# Refining a nanobody against a Methyloversatilis HMA domain

The starting design was a 125-residue nanobody, seated across a helix and a neighboring strand of an HMA domain-containing protein from Methyloversatilis. All structures and outcomes were computed, not measured, so the effects on binding are predictions untested by experiment.

Target: MNGPLPADVSGGTAETVVHSRIRIVGLNCPKCVVGLQATLEALPGVRQVAIHVEHGDVDVEHLQACDRERLFDAIEQAGYDAV

Starting nanobody: QVQLVESGGGSVQAGGSLRLSCAASGYTLSDANIGWFRQAPGKEREGVAALFPSLDLTYYADSVKGRFTVSLDNAKNTVYLQMNSLKPEDTALYYCAAYLEAGVYNPRSSAFDYWGQGTQVTVSA

The two are predicted to dock like this:
Amino acid sequence: MNGPLPADVSGGTAETVVHSRIRIVGLNCPKCVVGLQATLEALPGVRQVAIHVEHGDVDVEHLQACDRERLFDAIEQAGYDAV
Amino acid sequence: QVQLVESGGGSVQAGGSLRLSCAASGYTLSDANIGWFRQAPGKEREGVAALFPSLDLTYYADSVKGRFTVSLDNAKNTVYLQMNSLKPEDTALYYCAAYLEAGVYNPRSSAFDYWGQGTQVTVSA
């Protein structure tokens, strides 16, 4: 087998792109989403952030090296509870 | 179905003003999220401004804050980009774009599903 390896076959886990949905509590101000989105995007390894304001869900496309604990820490430092 | 048509581009000297229009058909823009993007030759497309009517939010790139204003005319189903104090670095092809998931905040171009064909803005020194 001489072709390029798919990521799921050889697995460079630190550079693998993952999608996480994080439920947050305390998101009761639409203007606050601008700051939260900017804070998460500033983390190394975060590629895209979408905030579903009605449900309090944050969808993050990120490298696996930026793990879930880092995402939770940033959300909590922004003043929300991540679940 | 959803179609976006930009107009109002042109040539202007530095310090001048232009107003871009984006007329929509097939969907009511007050139920959508609308963005203005621009692409200069040899550069990646970048977000300029966006309007999120259901969230009562706007977004502006740092490079245009205080100079550009986005607004929506519901009666005409048209979004505008008022561009003041134009600089040569504002020269680009300007696109109107939209996505329909109300209540979702993402100002990045990858969120946007519907795109106009663009209108050229050229700012001479």
């Amino acid at each position: 087998m001489n072709g390029p390896l798919p990521a799921d076959v050889s697995g460079g886990t630190a550079e693998t792109v993952v999608h996480s949905r994080i439920r947050i509590v305390g998101l009761n101000c639409p203007k606050c989403v601008v700051g939260l989105q900017a804070t998460l995007e500033a983390l190394p390894g975060v590629r895209q952030v979408a905030i579903h304001v009605e449900h309090g869900d944050v969808d993050v496309e990120h490298l696996q090296a930026c793990d879930r604990e880092r995402l939770f820490d940033a959300i909590e430092q922004a003043g929300y509870d991540a679940v | 179905q959803v179609q976006l048509v930009e107009s109002g581009g042109g040539s202007v000297q530095a310090g001048g003003s232009l107003r871009l229009s984006c007329a929509a058909s097939g969907y009511t823009l007050s139920d959508a999220n609308i963005g203005w993007f621009r692409q200069a030759p040899g550069k990646e497309r970048e977000g300029v401004a966006a309007l999120f009517p259901s969230l009562d939010l706007t977004y502006y790139a740092d490079s245009v804050k205080g100079r550009f204003t986005v607004s929506l005319d519901n009666a005409k189903n048209t979004v505008y980009l008022q561009m003041n104090s134009l600089k040569p670095e504002d020269t680009a092809l300007y696109y109107c774009a939209a996505y329909l998931e109300a209540g979702v905040y993402n100002p990045r171009s990858s969120a946007f599903d519907y795109w106009g064909q663009g209108t050229q803005v050229t700012v001479s020194a």

Numbering runs sequentially along each chain, not by an antibody scheme. The binder's CDR3 made most of the contacts, forming backbone hydrogen bonds with target Ile51 and Val53 and reaching Val33, Val34, Gln37 and Glu41 on the helix. CDR2 lay against target Pro30, Lys31, Val34 and Val53. Each round mutated the parent, meaning the best nanobody so far.

## Round 1: G103Y and Y105F

In CDR3, Gly103 made the backbone bond to target Val53. Tyr105 made the one to Ile51 and rested on Val33, Val34 and Gln37. The variant ranked higher and became the parent.

Both bonds survived, while Tyr103 added packing against target Glu54 and Phe105 against Ile51. A larger contact surface and a less polar ring in a hydrophobic patch may both have helped.

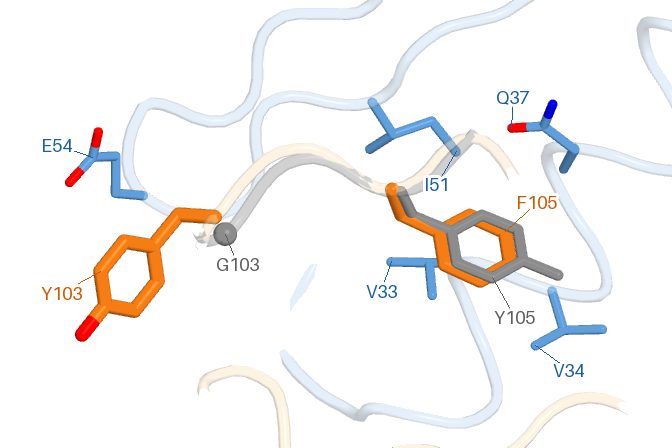
G103Y and Y105F near target Val33, Val34, Gln37, Ile51 and Glu54, with old side chains gray, new ones orange and target residues blue. Throughout, dashed lines are the polar contacts of just the one model drawn; the discussion ignores those that don't recur across predictions.

## Round 2: R108Y and S109E

Arg108 formed a salt bridge with target Glu41, while Ser109 had no lasting contact. The pair was computed to be favorable and was carried forward.

Tyr108 hydrogen-bonded to target Gln37, Glu41 and the Val49 backbone, and packed against Glu41, Gln48 and Val49. Binder Asn106 lost its hydrogen bonds, and Leu55 replaced Leu57 on target Pro30. Tying helix to strand probably outweighed the salt bridge, although Glu109, which made no steady contact, may have contributed.

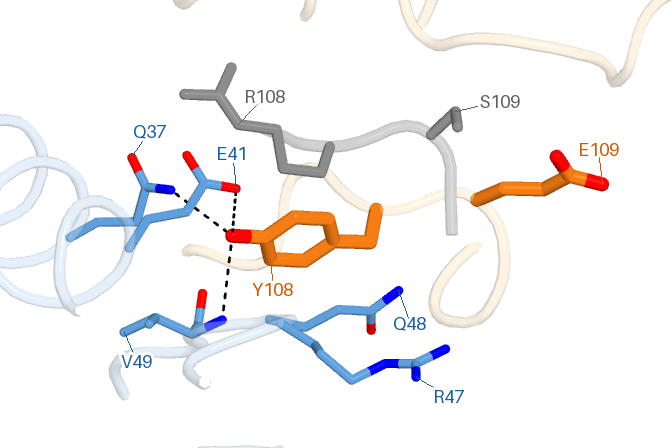
R108Y and S109E near target Gln37, Glu41, Gln48 and Val49.

## Round 3: F105Y and Y108W

Phe105 covered the target's hydrophobic patch, and Tyr108 linked its helix and strand. The variant ranked far lower.

No reliable binding mode emerged. Tyrosine had fitted at 105 originally, so the bulky tryptophan, lacking a hydroxyl, was the likelier problem.

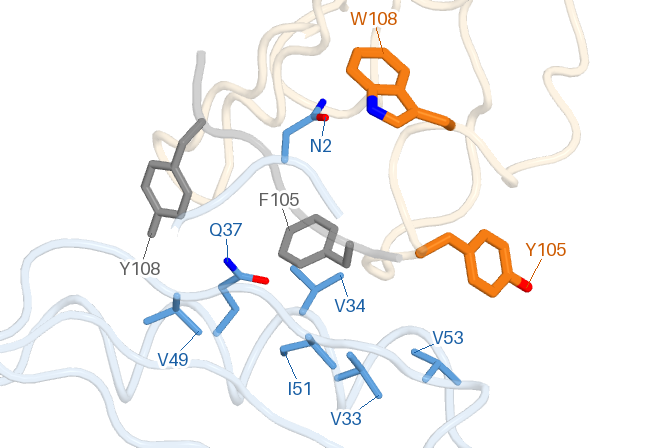
F105Y and Y108W with target Val33, Val34, Gln37, Val49 and Ile51.

## Round 4: L55M and Y108F

Leu55 in CDR2 touched target Pro30 and Val53, while Tyr108 bonded to Gln37, Glu41 and Val49. These mutations were predicted to impair binding severely.

The nanobody could not be placed with confidence. Phenylalanine keeps the ring but cannot make tyrosine's side-chain hydrogen bonds, a plausible cause, though the flexible methionine may have shared the blame.

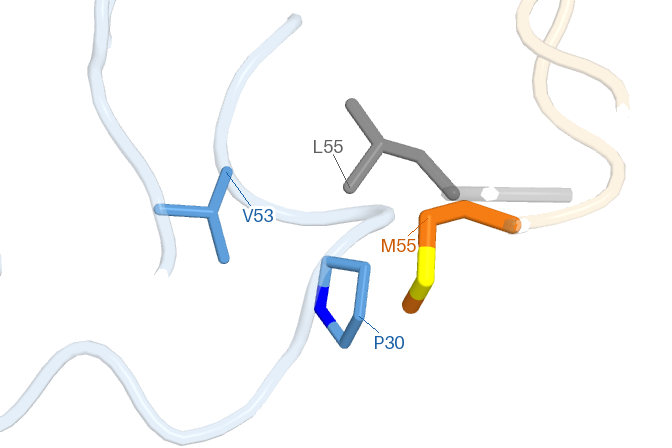
L55M overlaid on the parent's pose, beside target Pro30 and Val53.

## Round 5: Y103P and Y108R

Tyr103 leaned on target Glu54, and Tyr108 spanned Gln37 to Val49. The variant came out far behind in the prediction.

Pro103 kept the backbone bond to target Val53 but lost Glu54. Arg108 made only its salt bridge with Glu41, and binder Ser110 bonded to target Gln48. These gains apparently could not replace the aromatic packing.

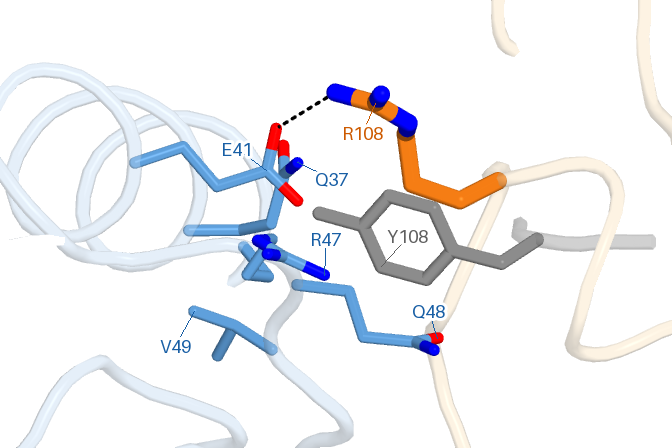
Y108R among target Gln37, Glu41, Gln48 and Val49.

## Round 6: D56Q and N106Q

Asp56 in CDR2 grazed target Lys31, and Asn106 rested on Ala50. The pair was computed to be highly unfavorable.

The placement became uncertain. Removing a negative charge near Lys31 could have mattered, but such light contacts did not explain so large a drop.

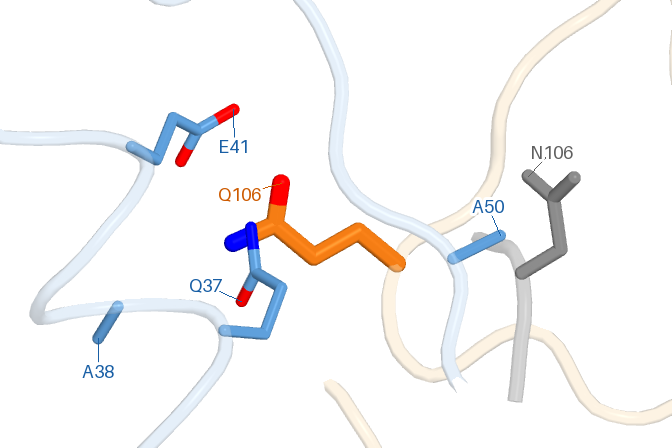
N106Q overlaid on the parent's pose, with target Gln37, Glu41 and Ala50.

## Round 7: L55N, Y59N and F105G

Leu55 contacted target Pro30 and Val53, Tyr59 brushed Gln37, and Phe105 lay on Val33, Val34, Gln37 and Ile51. Together the mutations were predicted to be very harmful.

No convincing complex formed in the model. Glycine removed the central ring and asparagine made position 55 polar, probably leaving hydrophobic target surface uncovered.

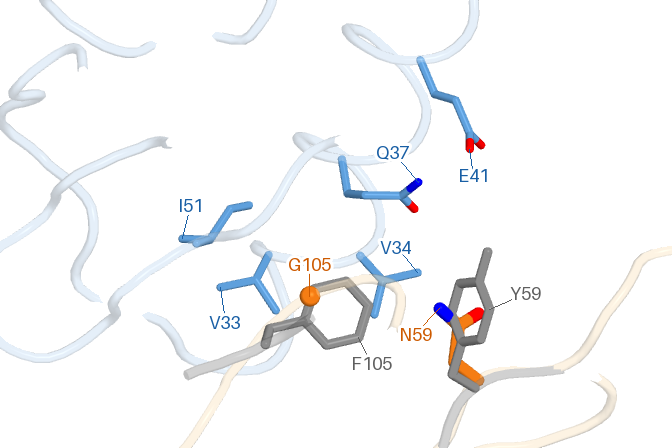
F105G and Y59N overlaid on the parent's pose, near target Val33, Val34, Gln37 and Ile51.

## Round 8: V104S and F105R

Val104 packed against target His52, next to Phe105 on the hydrophobic patch. This variant ranked much lower.

Its position on the target was unresolved. Serine offers little nonpolar surface, and burying arginine's charge among valines and isoleucine would probably be costly.

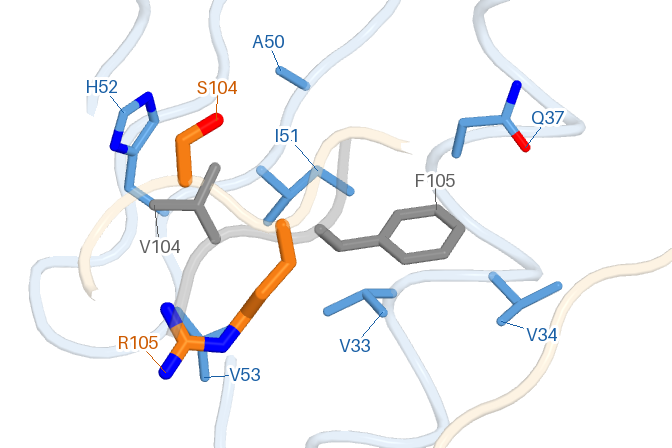
V104S and F105R overlaid on the parent's pose, near target Val33, Val34, Ile51 and His52.

## Round 9: Y103R and Y108R

The two tyrosines sat against target Glu54 and Glu41, respectively. The double arginine variant came out behind in the prediction.

Arg108 paired with Glu41, but Arg103 kept only the backbone bond to Val53. Binder Asn106 and Ser110 bonded to target Gln48, and Pro107 met Gln37. Opposite charge seemed a poor substitute for ring packing, perhaps because water competes for exposed glutamates.

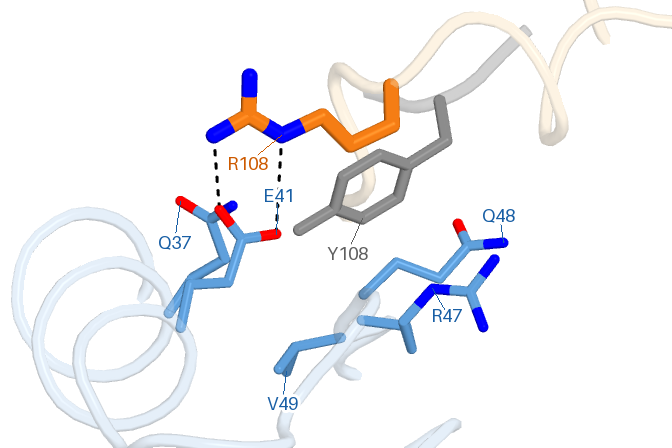
Y108R beside target Gln37, Glu41, Arg47 and Val49.

## Round 10: V104I, F105Y and Y108R

Val104 touched target His52, Phe105 the hydrophobic patch, and Tyr108 both helix and strand. The combination was computed to be strongly unfavorable.

Ile104 still met His52, but Tyr105 lost side-chain packing on Ile51, and Arg108 reached only Glu41. Binder Leu57 took over target Pro30 from Leu55. The interface largely reverted to its starting form, probably undoing the earlier gains.

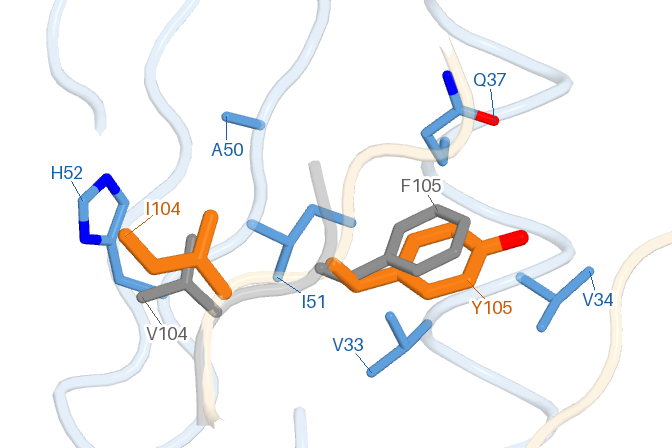
V104I and F105Y near target Val33, Val34, Ile51 and His52.

## Round 11: V104F and Y108R

Val104 rested on target His52, while Tyr108 held its network around Glu41. The variant fell far behind in the prediction.

Phe104 found no partner beyond His52, Arg108 made only the salt bridge, and binder Leu55 left target Pro30. Neighboring binder residues gained contacts with target Gln37 and Gln48, apparently too little to compensate.

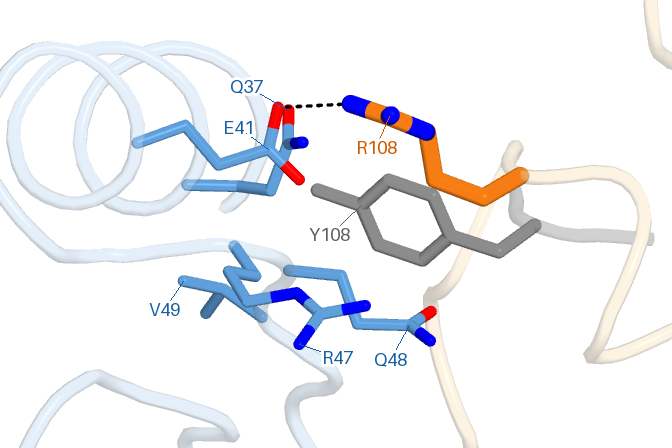
Y108R with target Gln37, Glu41, Gln48 and Val49.

## Round 12: L57Y, F105L and P107L

Leu57 in CDR2 contacted target Lys31 and Val34, Phe105 covered the patch, and Pro107 only skimmed Val49. The mutations were predicted to impair binding greatly.

No dependable pose was found. Leucine may have underfilled the site at 105, and losing proline may have loosened CDR3.

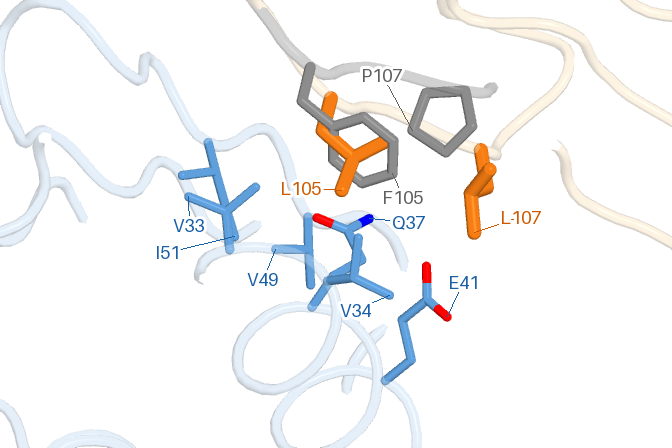
F105L and P107L near target Val33, Val34, Gln37, Val49 and Ile51.

## Round 13: F105Y and Y108V

Phe105 packed on target Ile51 and the helix, and Tyr108 reached Gln37, Glu41 and Val49. The result ranked far below the parent.

The binding mode was again uncertain. Valine is short and has no side-chain hydrogen-bonding group, so it probably could not bridge helix and strand.

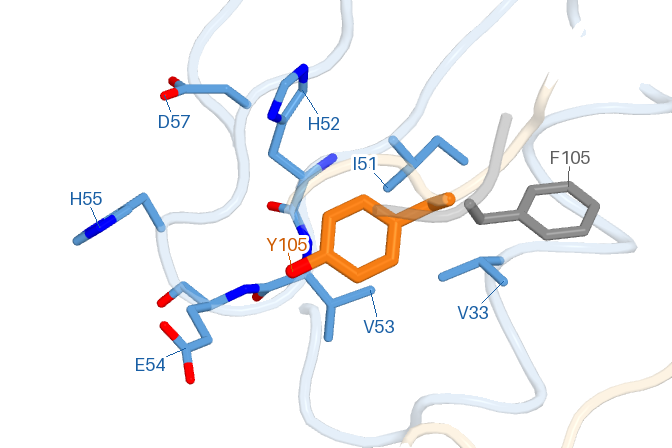
F105Y overlaid on the parent's pose, with target Val33, Ile51, His52 and Val53.

## Round 14: I34V, L57Y and A102P

Binder Ile34 in CDR1 and Ala102 in CDR3 had no persistent target contacts, while Leu57 touched target Lys31 and Val34. The trio was predicted to be helpful and became the new parent.

Tyr57 packed only on target Val34, binder Leu55 lost target Val53, and the other two new residues stayed out of contact. The contacts did not explain the gain. Pro102 may have stiffened CDR3, but no mutation was tested alone.

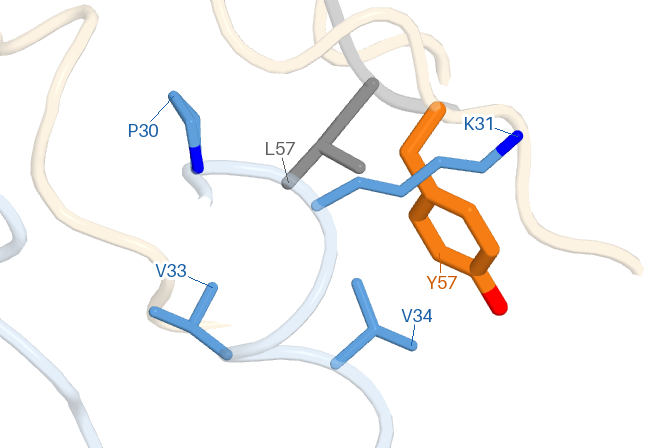
L57Y near target Pro30, Lys31, Val33 and Val34.

## Round 15: Y103R and Y108D

Tyr103 lay against target Glu54, and Tyr108 hydrogen-bonded to Glu41 and its neighbors. The pair was predicted to be very harmful.

Arg103 kept the contacts with Val53 and Glu54, but the nanobody shifted. Asp108 touched Gln48 and sat close to Glu41, where like charges probably repelled.

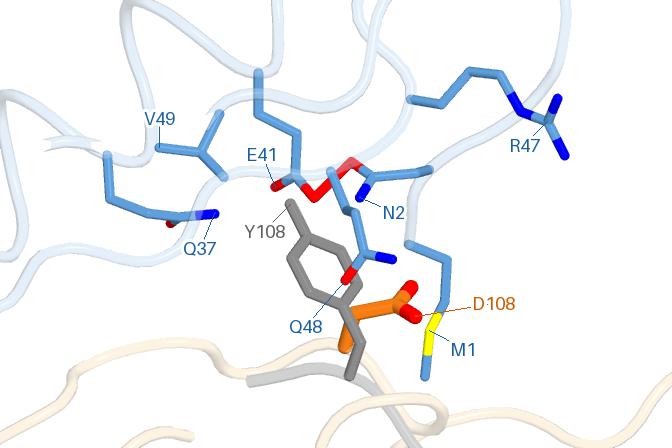
Y108D near target Gln37, Glu41, Gln48 and Val49.

## Round 16: N106V and Y108N

Asn106 rested on target Ala50, while Tyr108 joined helix to strand. The variant ranked lower.

Val106 packed on target Gln48 and Ala50, and binder Ser110 bonded to Gln48. Asn108 kept only a hydrogen bond to Glu41, suggesting that polarity without tyrosine's reach and ring was insufficient.

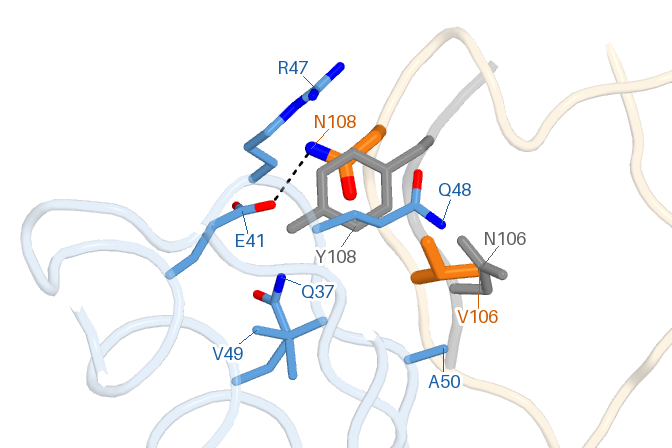
N106V and Y108N near target Glu41, Gln48, Val49 and Ala50.

## Round 17: L55R, Y57K and Y103F

Leu55 touched target Pro30, Tyr57 target Val34, and Tyr103 target Val53 and Glu54. The combination was computed to be highly unfavorable.

The model gave no trustworthy placement. Positive charges probably suited this nonpolar surface near target Lys31 poorly, though the lost hydroxyl at 103 could also have mattered.

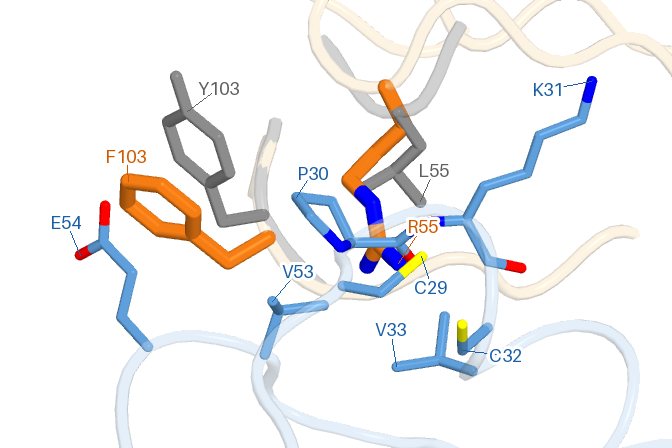
L55R and Y103F overlaid on the parent's pose, near target Pro30, Lys31, Val53 and Glu54.

## Round 18: N106W and Y108R

Asn106 contacted target Ala50, and Tyr108 engaged Gln37, Glu41, Gln48 and Val49. The variant came out behind in the prediction.

Trp106 kept Ala50 and, like binder Ser110, bonded to target Gln48. Arg108 paired with Glu41 and bonded to the Arg47 backbone. These polar additions seemingly did not repay the loss of tyrosine's network.

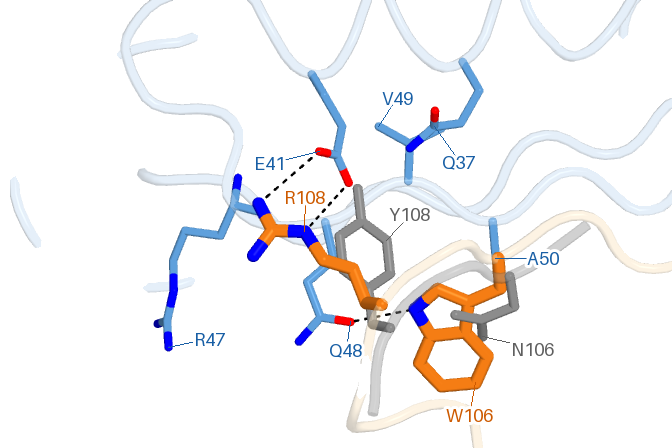
N106W and Y108R near target Glu41, Arg47, Gln48 and Ala50.

## What this target wants from a binder

The best design came from round 14 and carried I34V, L57Y, A102P, G103Y, Y105F, R108Y and S109E. It ranked far higher than the start, with a confidently modeled interface.

Final nanobody: QVQLVESGGGSVQAGGSLRLSCAASGYTLSDANVGWFRQAPGKEREGVAALFPSLDYTYYADSVKGRFTVSLDNAKNTVYLQMNSLKPEDTALYYCAAYLEPYVFNPYESAFDYWGQGTQVTVSA

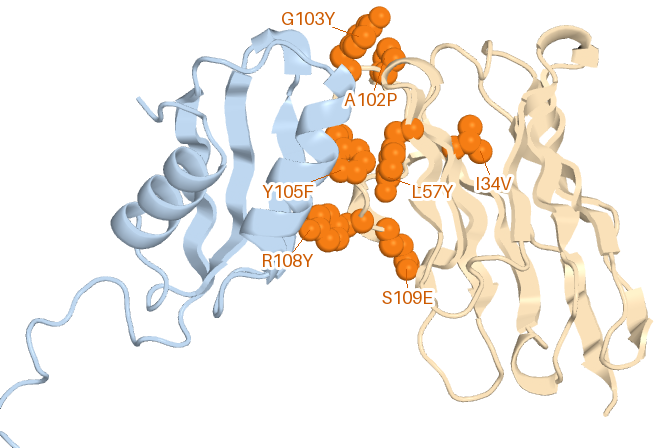
The final complex, with the target pale blue, the binder pale orange and the mutated side chains as orange spheres.

The predictions favored a CDR3 that bonded through its backbone to target Ile51 and Val53 and presented aromatic side chains. Binder Tyr103 covered target Glu54, and Phe105 filled the largely hydrophobic patch of Val33, Val34, Gln37 and Ile51. Tyr108 combined packing with hydrogen bonds to Gln37, Glu41 and the Val49 backbone, and every variant that replaced it ranked lower.

Support came from compact binder residues, Val104, Asn106 and Pro107, on target His52, Ala50 and Gln37. In CDR2, Leu55 and Tyr57 covered target Pro30 and Val34.

The predictions argued against charged or tiny side chains on the hydrophobic surfaces, an acid beside target Glu41, and trading Tyr108 for a salt bridge. Since mutations always came in groups, these preferences for individual positions remain inferences.